The target is the tRNA threonylcarbamoyladenosine biosynthesis protein TsaE, from the Patescibacteria group.

Target sequence: MEFITKSASETKSLGEKIAVDLAISHQPLVIALTGNLGSGKTTFVQGFAKGLGLKARIISPTFILMRKYGENFYHVDLYRLEGNIESEVRNLGIEDIWKDPKNIVVIEWAEKIKKMIPKSAQWIKFENLGKDERKITINH

Starting minibinder sequence: QRAARAAHLARRRRIFRAFLEFENFLREDFNEEFGGDDGDDEAYAFQDEFFYILEYRFAEFLRAFDEAFDRAQ

Folding the sequences together gives this model.
């Protein structure tokens, strides 16, 4: 399923809608995001967090790769990881986090650990089409 | 040696989890005072700076924690 958004506001609104749909369906618990810098991933996450009812201002983690918000929402950004990526990610204990069915984990640059990501994960691809337009592809 | 490294990694994960809980608590406290997504731009600049420094220092702590373990081996 593909969406073309015309603004950051539309990208945020799409994130919010997806979060609401997830709350109703109870699946999936891991959301894997791919796409280049400036493609709308973090804007989508801001909307997604709002759709979960979170009030916090969402910005990507810089030095620790992961932040927790509210009771069960985790935002991970693997942009800075190089070298022994899977080992570094295992040292975070993220696998124990996403094995817990109450937790919701959103991962930016998830392709860096594609083999570790649960097969049940929802993959979302972000492409910058120029100006304020983004192409957002949601795979099953 | 494998048992000691496994124990070190387990403690490291517990420390990391505790930090995430503490940071989340602080973030919620700031949001109550500064109004969530309608907050003052200057207050957001302060929060961003604060959490940037906090996370940088915690990353340094984890590196030192790992170095101390390695030296003890």
């Amino acid at each position: 399923m593909e969406f073309i958004t015309k603004s950051a506001s539309e990208t945020k609104s799409l994130g919010e809608k997806i979060a609401v749909d997830l709350a109703i369906s109870h699946q999936p618990l891991v959301i894997a995001l791919t796409g280049n810098l400036g493609s709308g991933k973090t804007t989508f996450v801001q909307g997604f967090a709002k759709g979960l009812g979170l009030k916090a201002r969402i910005i990507s983690p810089t030095f620790i790769l992961m932040r927790k918000y509210g009771e069960n929402f985790y935002h991970v950004d693997l942009y800075r990881l190089e070298g022994n990526i899977e080992s570094e990610v295992r040292n975070l204990g993220i696998e124990d986090i996403w094995k817990d069915p109450k937790n919701i984990v959103v991962i930016e640059w998830a392709e860096k650990i594609k083999k570790m990501i649960p097969k049940s994960a929802q993959w979302i691809k972000f492409e910058n089409l120029g100006k304020d337009e983004r192409k957002i592809t949601i795979n099953h | 040696q494998r048992a000691a490294r496994a124990a070190h990694l387990a403690r490291r994960r517990r420390i990391f989890r505790a930090f995430l809980e503490f940071e989340n608590f602080l973030r919620e406290d700031f949001n109550e005072e500064f109004g969530g997504d309608d907050g003052d731009d200057e207050a957001y600049a302060f929060q961003d700076e604060f959490f940037y420094i906090l996370e940088y220092r915690f990353a340094e702590f984890l590196r030192a924690f790992d170095e101390a373990f390695d030296r003890a081996q």

Every structure and binding effect described here is predicted by computation, not measured.

## Mutant 1: position 23

The edit is Glu23 to Gln in the binder's first helix, where the glutamate only grazes target Ile64 and Arg67. The predicted effect is negative, so the starting design remains the parent. Gln23 rests against target Arg67, and binder Glu55 gains a hydrogen bond to the backbone of target Thr62. Losing a negative charge beside the arginine probably outweighs both.

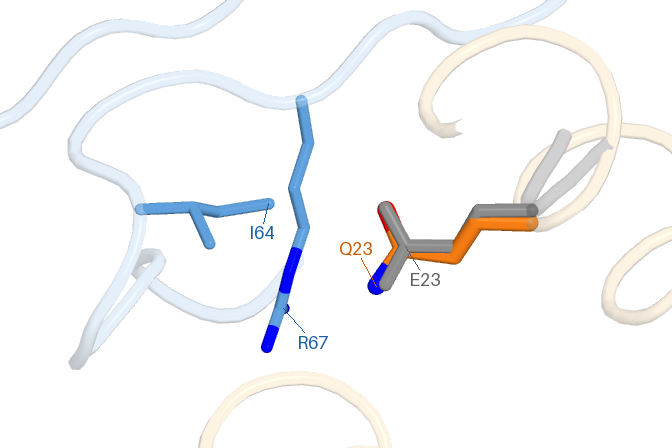
Glu23 to Gln, with the old side chain in gray, the new one in orange, and target Ile64 and Arg67 in blue. In every panel, a dashed line is a polar contact in that particular model; the text follows the consensus of the predictions, so the two can differ.

## Mutant 2: positions 16, 23 and 28

Helix 1 takes Phe16 to Ile, Glu23 to Trp and Glu28 to Lys. Phe16 lies against target Ile64, Met66 and Leu92, while both glutamates make only glancing contact. The combination is predicted to be damaging. Ile16 reaches only target Leu92, Trp23 leans on target Arg67 and Tyr69, and Lys28 has no stable partner. Reduced hydrophobic coverage or the lost acids could be responsible.

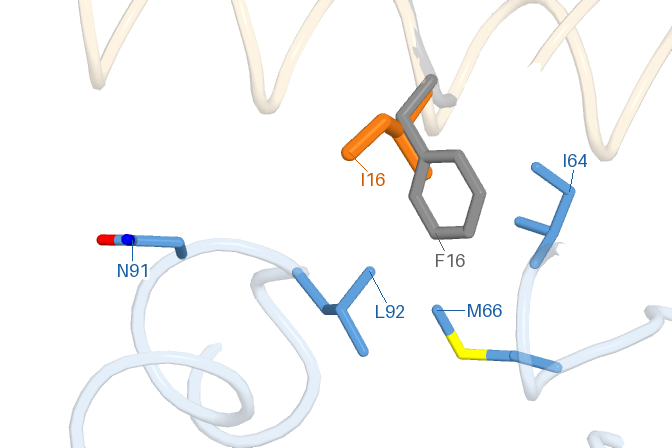
Phe16 to Ile, with target Ile64, Met66, Asn91 and Leu92.

## Mutant 3: positions 23 and 52

Glu23 to Lys, near target Arg67, is paired with Tyr52 to Phe in helix 2, where the tyrosine has no consistent contact. The predicted effect is strongly negative. The binder cannot be placed reliably, so there are no new contacts to read. Repulsion between the lysine and the target arginine is plausible, though neither edit is isolated.

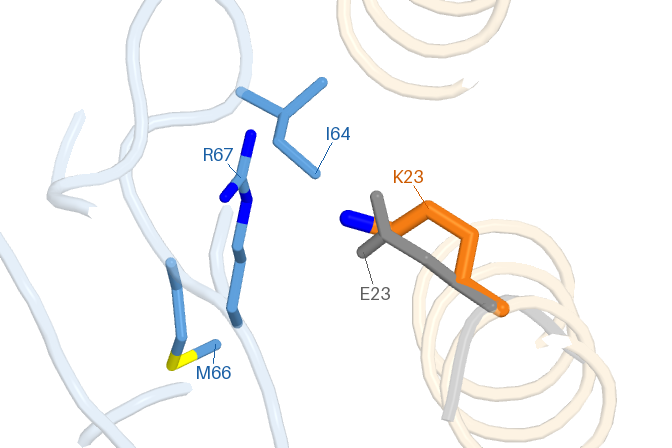
Glu23 to Lys, with target Ile64, Met66 and Arg67.

## Mutant 4: positions 12 and 56

The edits are Arg12 to Gln and Tyr56 to Phe. Arg12, in helix 1, brushes target Asn91, and Tyr56, in helix 2, sits against target Phe63. The pair is predicted to be tolerated, without a gain, so the parent stays. Gln12 meets target Leu92, and Phe56 keeps the aromatic contact, suggesting that the hydroxyl is dispensable.

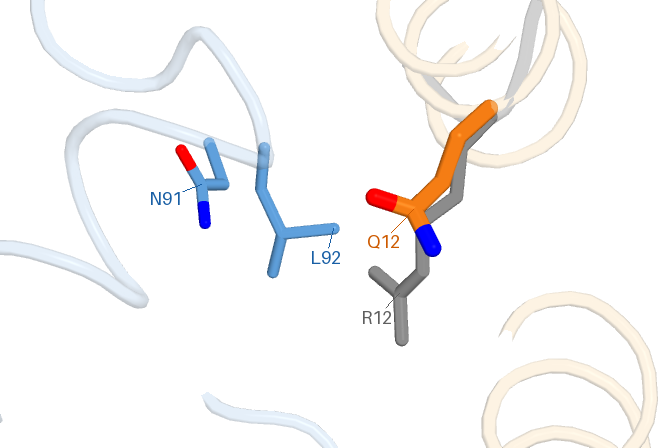
Arg12 to Gln, with target Asn91 and Leu92.

## Mutant 5: position 27

Arg27 to Asp reverses a charge in helix 1, where the arginine touches target Ala56 and Tyr69 and lies close to target Arg67. The edit is predicted to be advantageous, and this mutant becomes the parent. Asp27 keeps the tyrosine contact, and binder Glu23 settles against target Arg67. In the binder's loop, Asp37 gains a salt bridge to target Lys12 and a backbone hydrogen bond with target Lys55. Relief of the repulsion between the two arginines is the likely cause.

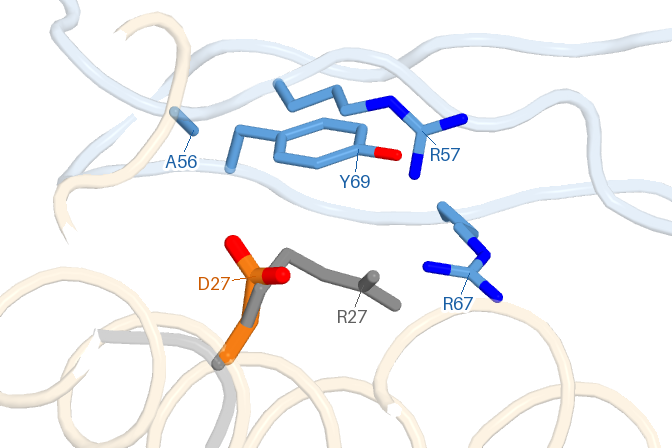
Arg27 to Asp, with target Ala56, Arg57, Arg67 and Tyr69.

## Mutant 6: positions 17 and 28

Helix 1 takes Arg17 to Glu and Glu28 to Ser. Arg17 hydrogen-bonds to the backbone of target Gly93 and lies on target Ile97, while Glu28 skims target Gly70. This mutant is predicted to be severely damaging. Neither new residue holds a contact, and the binder's loop loses its backbone bond to target Lys55. Losing the arginine may matter more, since glutamate is shorter and cannot donate its hydrogen bond.

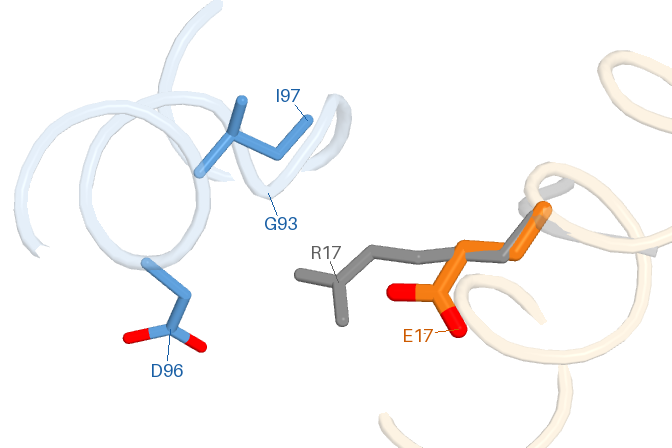
Arg17 to Glu, with target Gly93, Asp96 and Ile97.

## Mutant 7: positions 21, 37 and 52

The edits are Glu21 to Asp, Asp37 to Ser and Tyr52 to Ser. Glu21, in helix 1, forms a salt bridge with target Lys68. Asp37 contacts target Lys12, Gln46 and Lys55, and Tyr52 now rests on target Thr62 and Phe63. The predicted effect is neutral. Asp21 keeps its salt bridge, while Ser52 nearly loses contact. Ser37 retains the backbone pairing with target Lys55 and adds another hydrogen bond there, perhaps offsetting its lost charge.

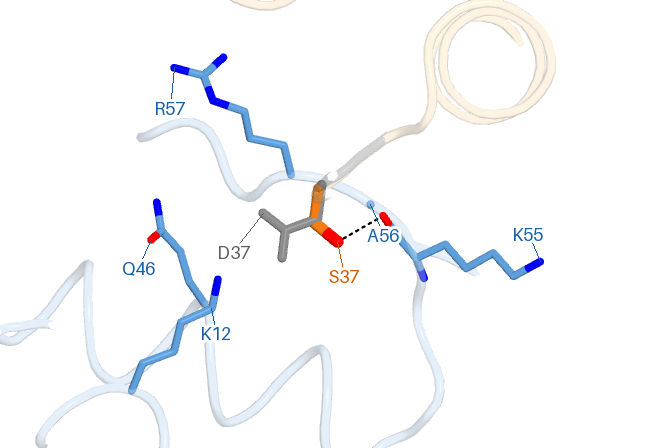
Asp37 to Ser, with target Lys12, Gln46, Lys55, Ala56 and Arg57.

## Mutant 8: position 44

Tyr44 to Trp enlarges a helix 2 ring that lies against target Arg57. The edit is predicted to be tolerated. Trp44 meets the same arginine and finds no other partner, so the extra surface seems to add little.

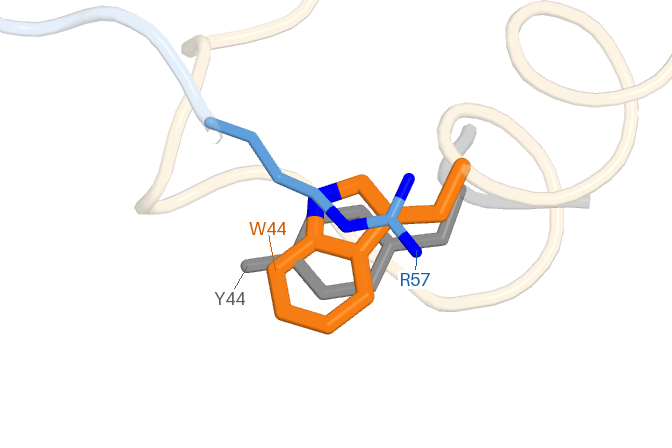
Tyr44 to Trp, with target Arg57.

## Mutant 9: positions 31 and 55

Asn31 to Gln comes with Glu55 to Ala. Asn31, in helix 1, touches target Ala56. Glu55, in helix 2, forms a salt bridge with target Arg67, hydrogen-bonds to the backbone of target Thr62 and lies against target Ile64. A large negative effect is predicted. Gln31 keeps its contact, but Ala55 hardly reaches the target, and the binder's loop loses its bonds to target Lys12 and Lys55. The missing glutamate is the likelier cause.

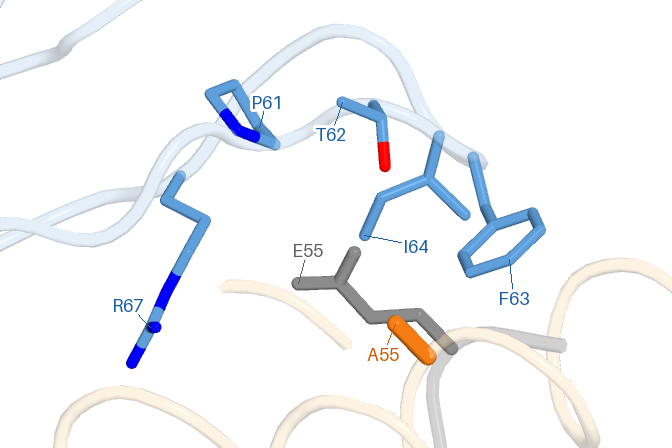
Glu55 to Ala, with target Pro61, Thr62, Phe63, Ile64 and Arg67.

## Mutant 10: positions 16, 17 and 56

This mutant combines Phe16 to Tyr, Arg17 to Tyr and Tyr56 to Phe. In the parent, Phe16 touches target Met66 and Leu92, Arg17 target Gly93 and Ile97, and Tyr56 target Phe63. Together the edits are predicted to be tolerated. Tyr16 and Tyr17 hydrogen-bond to the target backbone at Ile64 and Leu92 respectively, and Phe56 keeps its partner. Tyr17 also covers target Met66, Leu92 and Ile97, so it may replace both the packing and the hydrogen bonding of the arginine.

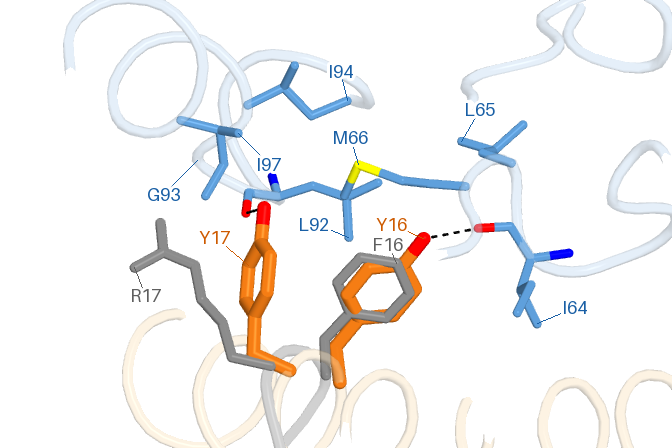
Arg17 to Tyr and Phe16 to Tyr, with target Ile64, Met66, Leu92, Gly93 and Ile97.

## Mutant 11: positions 21 and 52

Glu21 to Asp and Tyr52 to Ala shorten the partner of target Lys68 and remove the ring lying on target Thr62 and Phe63. The prediction is essentially unchanged. Asp21 preserves the salt bridge, and Ala52 makes only faint contact. The shorter acid appears sufficient, and the ring seems to contribute little.

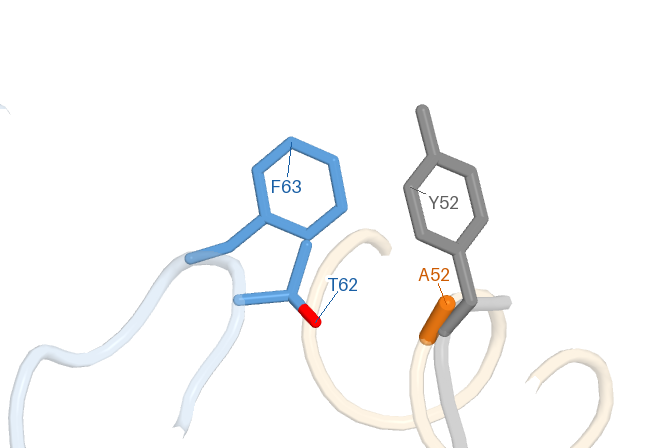
Tyr52 to Ala, with target Thr62 and Phe63.

## Mutant 12: position 24

Asn24 to Asp alters a helix 1 residue that sits against target Lys68 and Tyr69 and hydrogen-bonds to the backbone of target Gly70. The edit is predicted to be damaging. Asp24 makes the same contacts, so they do not explain the result. One possibility is that a charge is costlier than a neutral amide to shield from water here.

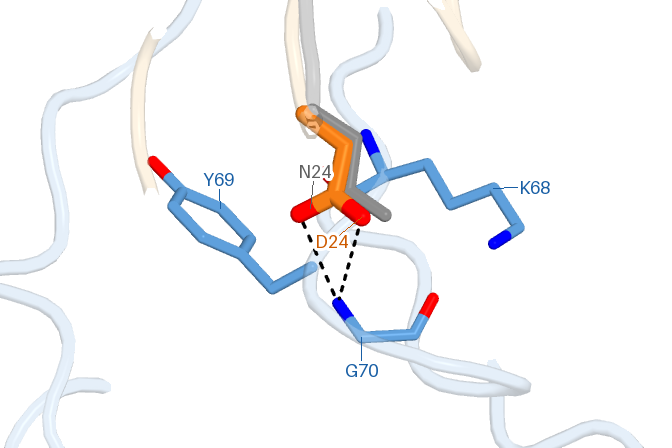
Asn24 to Asp, with target Lys68, Tyr69 and Gly70.

## Mutant 13: position 55

Glu55 to Asp takes one methylene from the acid that contacts target Thr62, Ile64 and Arg67. The predicted effect is strongly negative. Asp55 keeps the salt bridge and touches target Phe63 and Ile64, but the bond to the target's Thr62 backbone is gone, and binder Glu23 no longer rests on target Arg67. This site apparently needs glutamate's reach, with charge alone being insufficient.

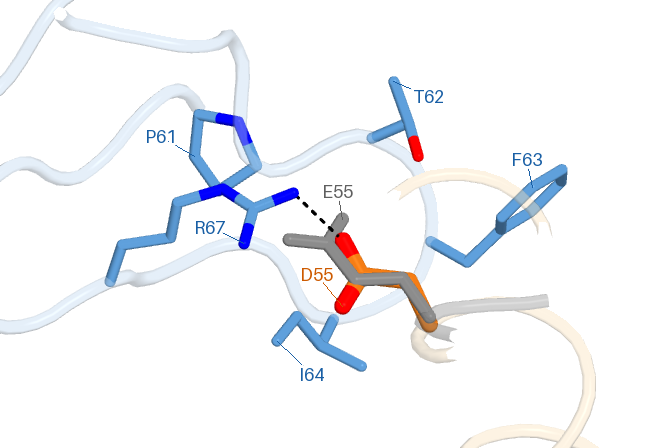
Glu55 to Asp, with target Pro61, Thr62, Phe63, Ile64 and Arg67.

## Mutant 14: position 48

Asp48 to Phe replaces a helix 2 acid that forms a salt bridge with target Arg57. The swap is predicted to be tolerated. Phe48 lies on target Ile59, while the binder's backbone at Asp37 and Gly39 picks up the arginine, which may compensate for the lost bridge.

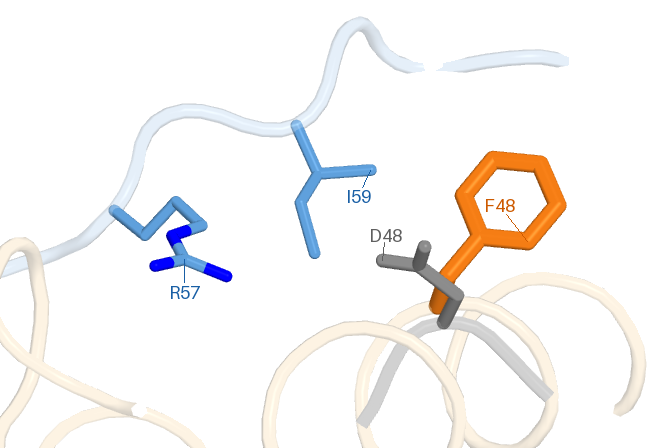
Asp48 to Phe, with target Arg57 and Ile59.

## Mutant 15: position 44

Tyr44 to Ala removes the ring beside target Arg57. No appreciable effect is predicted. Ala44 still touches the arginine, and since tryptophan fares similarly, size seems unimportant here.

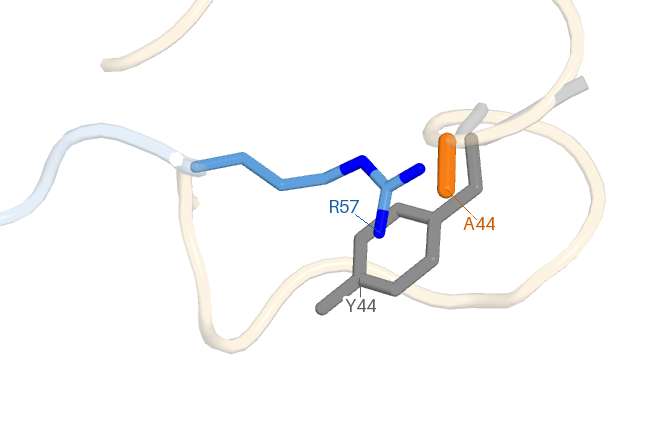
Tyr44 to Ala, with target Arg57.

## Mutant 16: positions 13, 44 and 59

The edits are Arg13 to Gln, Tyr44 to Leu and Ala59 to Trp. Arg13, in helix 1, hydrogen-bonds to the target backbone at Arg90 and Asn91 and touches target Gly93. In helix 2, Tyr44 lies on target Arg57 and Ala59 scarcely reaches target Phe63. The predicted effect is positive, and all three edits pass into the new parent.

Gln13 keeps the backbone bonds and fits against target Asn91, Leu92 and Gly93, while Leu44 stays on the arginine. Trp59 spreads over target Phe63, Ile64, Leu65 and Leu92 and hydrogen-bonds to that phenylalanine's backbone. Covering this hydrophobic patch is a likely source of the gain, but no mutant tests the tryptophan alone.

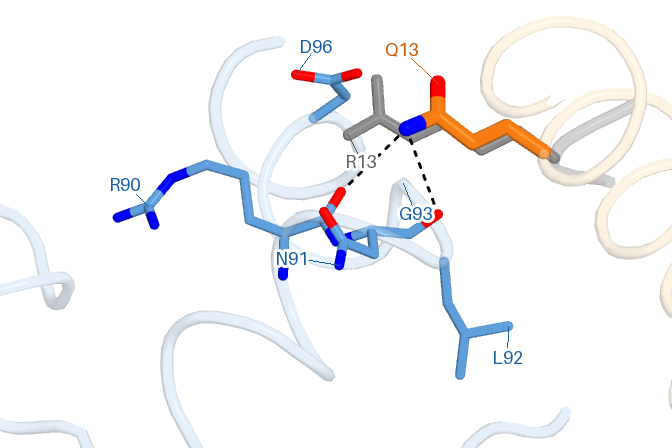
Arg13 to Gln, with target Arg90, Asn91, Leu92, Gly93 and Asp96.

## Mutant 17: positions 31, 48 and 52

Three side chains shrink: Asn31 to Ala, Asp48 to Ser and Tyr52 to Ala. Asn31 now only skirts target Lys55, Ala56 and Arg57, Asp48 pairs with that arginine, and Tyr52 touches target Phe63. The set is predicted to be tolerated. The new residues make little or no contact, but the binder's loop gains backbone hydrogen bonds to target Lys55 and Arg57, possibly making up the difference.

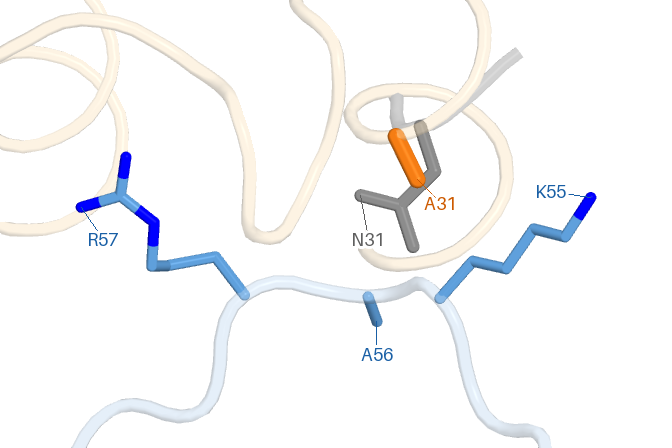
Asn31 to Ala, with target Lys55, Ala56 and Arg57.

## Mutant 18: position 9

Leu9 to Ile changes a residue early in helix 1 that leans on target Asn91. The predicted effect is neutral. Ile9 makes looser contact, and binder Gln13 loses its bond to that asparagine's backbone, suggesting that this edge of the interface is forgiving.

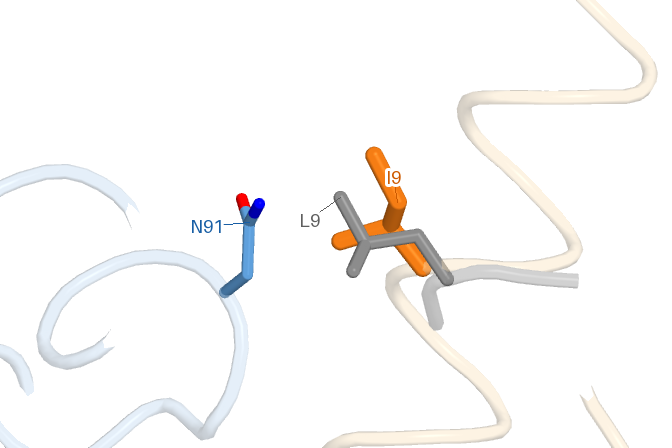
Leu9 to Ile, with target Asn91.

## Mutant 19: positions 37 and 44

Asp37 to Glu lengthens the loop acid paired with target Lys12, and Leu44 to His puts a polar ring where leucine touches target Arg57. The pair is predicted to be advantageous and is carried forward. Glu37 keeps the salt bridge, reaches target Gln46 and Arg57, and restores the backbone bond with target Lys55. His44 both packs against and hydrogen-bonds to target Arg57. Either edit, or both, may help secure this target loop.

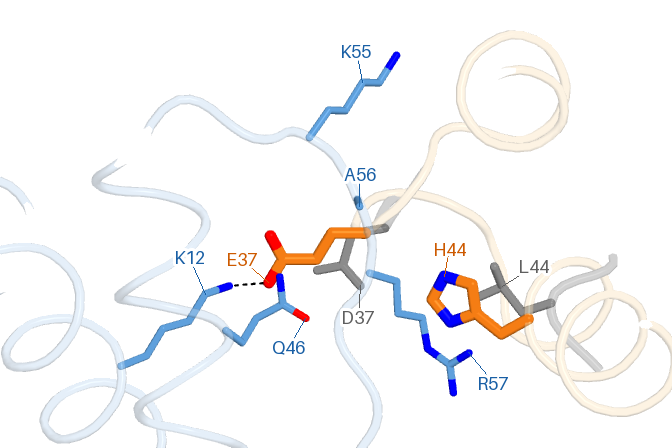
Asp37 to Glu and Leu44 to His, with target Lys12, Gln46, Lys55, Ala56 and Arg57.

## What the predictions favor

Mutant 19 is the best design overall, with a large predicted advantage over the start. It carries Arg13 to Gln, Arg27 to Asp, Asp37 to Glu, Tyr44 to His and Ala59 to Trp.

Final sequence: QRAARAAHLARRQRIFRAFLEFENFLDEDFNEEFGGEDGDDEAHAFQDEFFYILEYRFWEFLRAFDEAFDRAQ

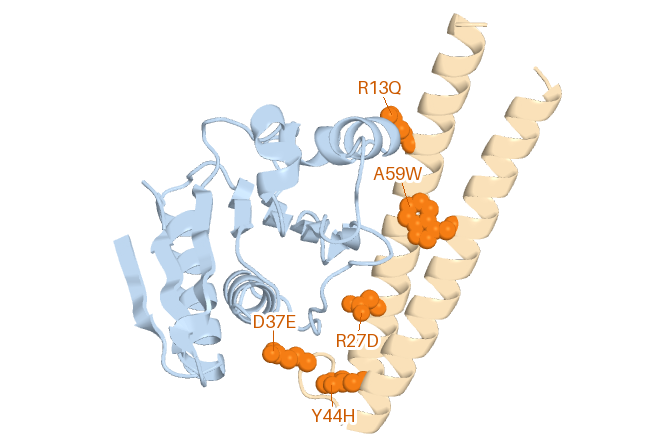
The final complex, with the target in pale blue, the binder in pale orange, and side chains that differ from the start as orange spheres.

The predictions favor aromatic side chains at binder positions 16 and 59, covering the hydrophobic surface around target Ile64 and Leu92. Near target Arg67 they favor acids at binder positions 23, 27 and 55, specifically glutamate at 55. Along helix 1, they favor glutamine at 13, a long hydrogen-bond donor such as arginine or tyrosine at 17, either acid at 21 and asparagine at 24. Binder Glu37 and His44 are favored together beside target Lys12 and Arg57. Support for positions 13, 16, 17, 21 and 59 likewise comes from combined edits.

Binder positions 9, 31, 48, 52 and 56 leave room for variation. The predictions argue against a positive charge near target Arg67 and, in the binder, against neutralizing Glu23, shortening Glu55, or placing an acid at 24 or, probably, at 17.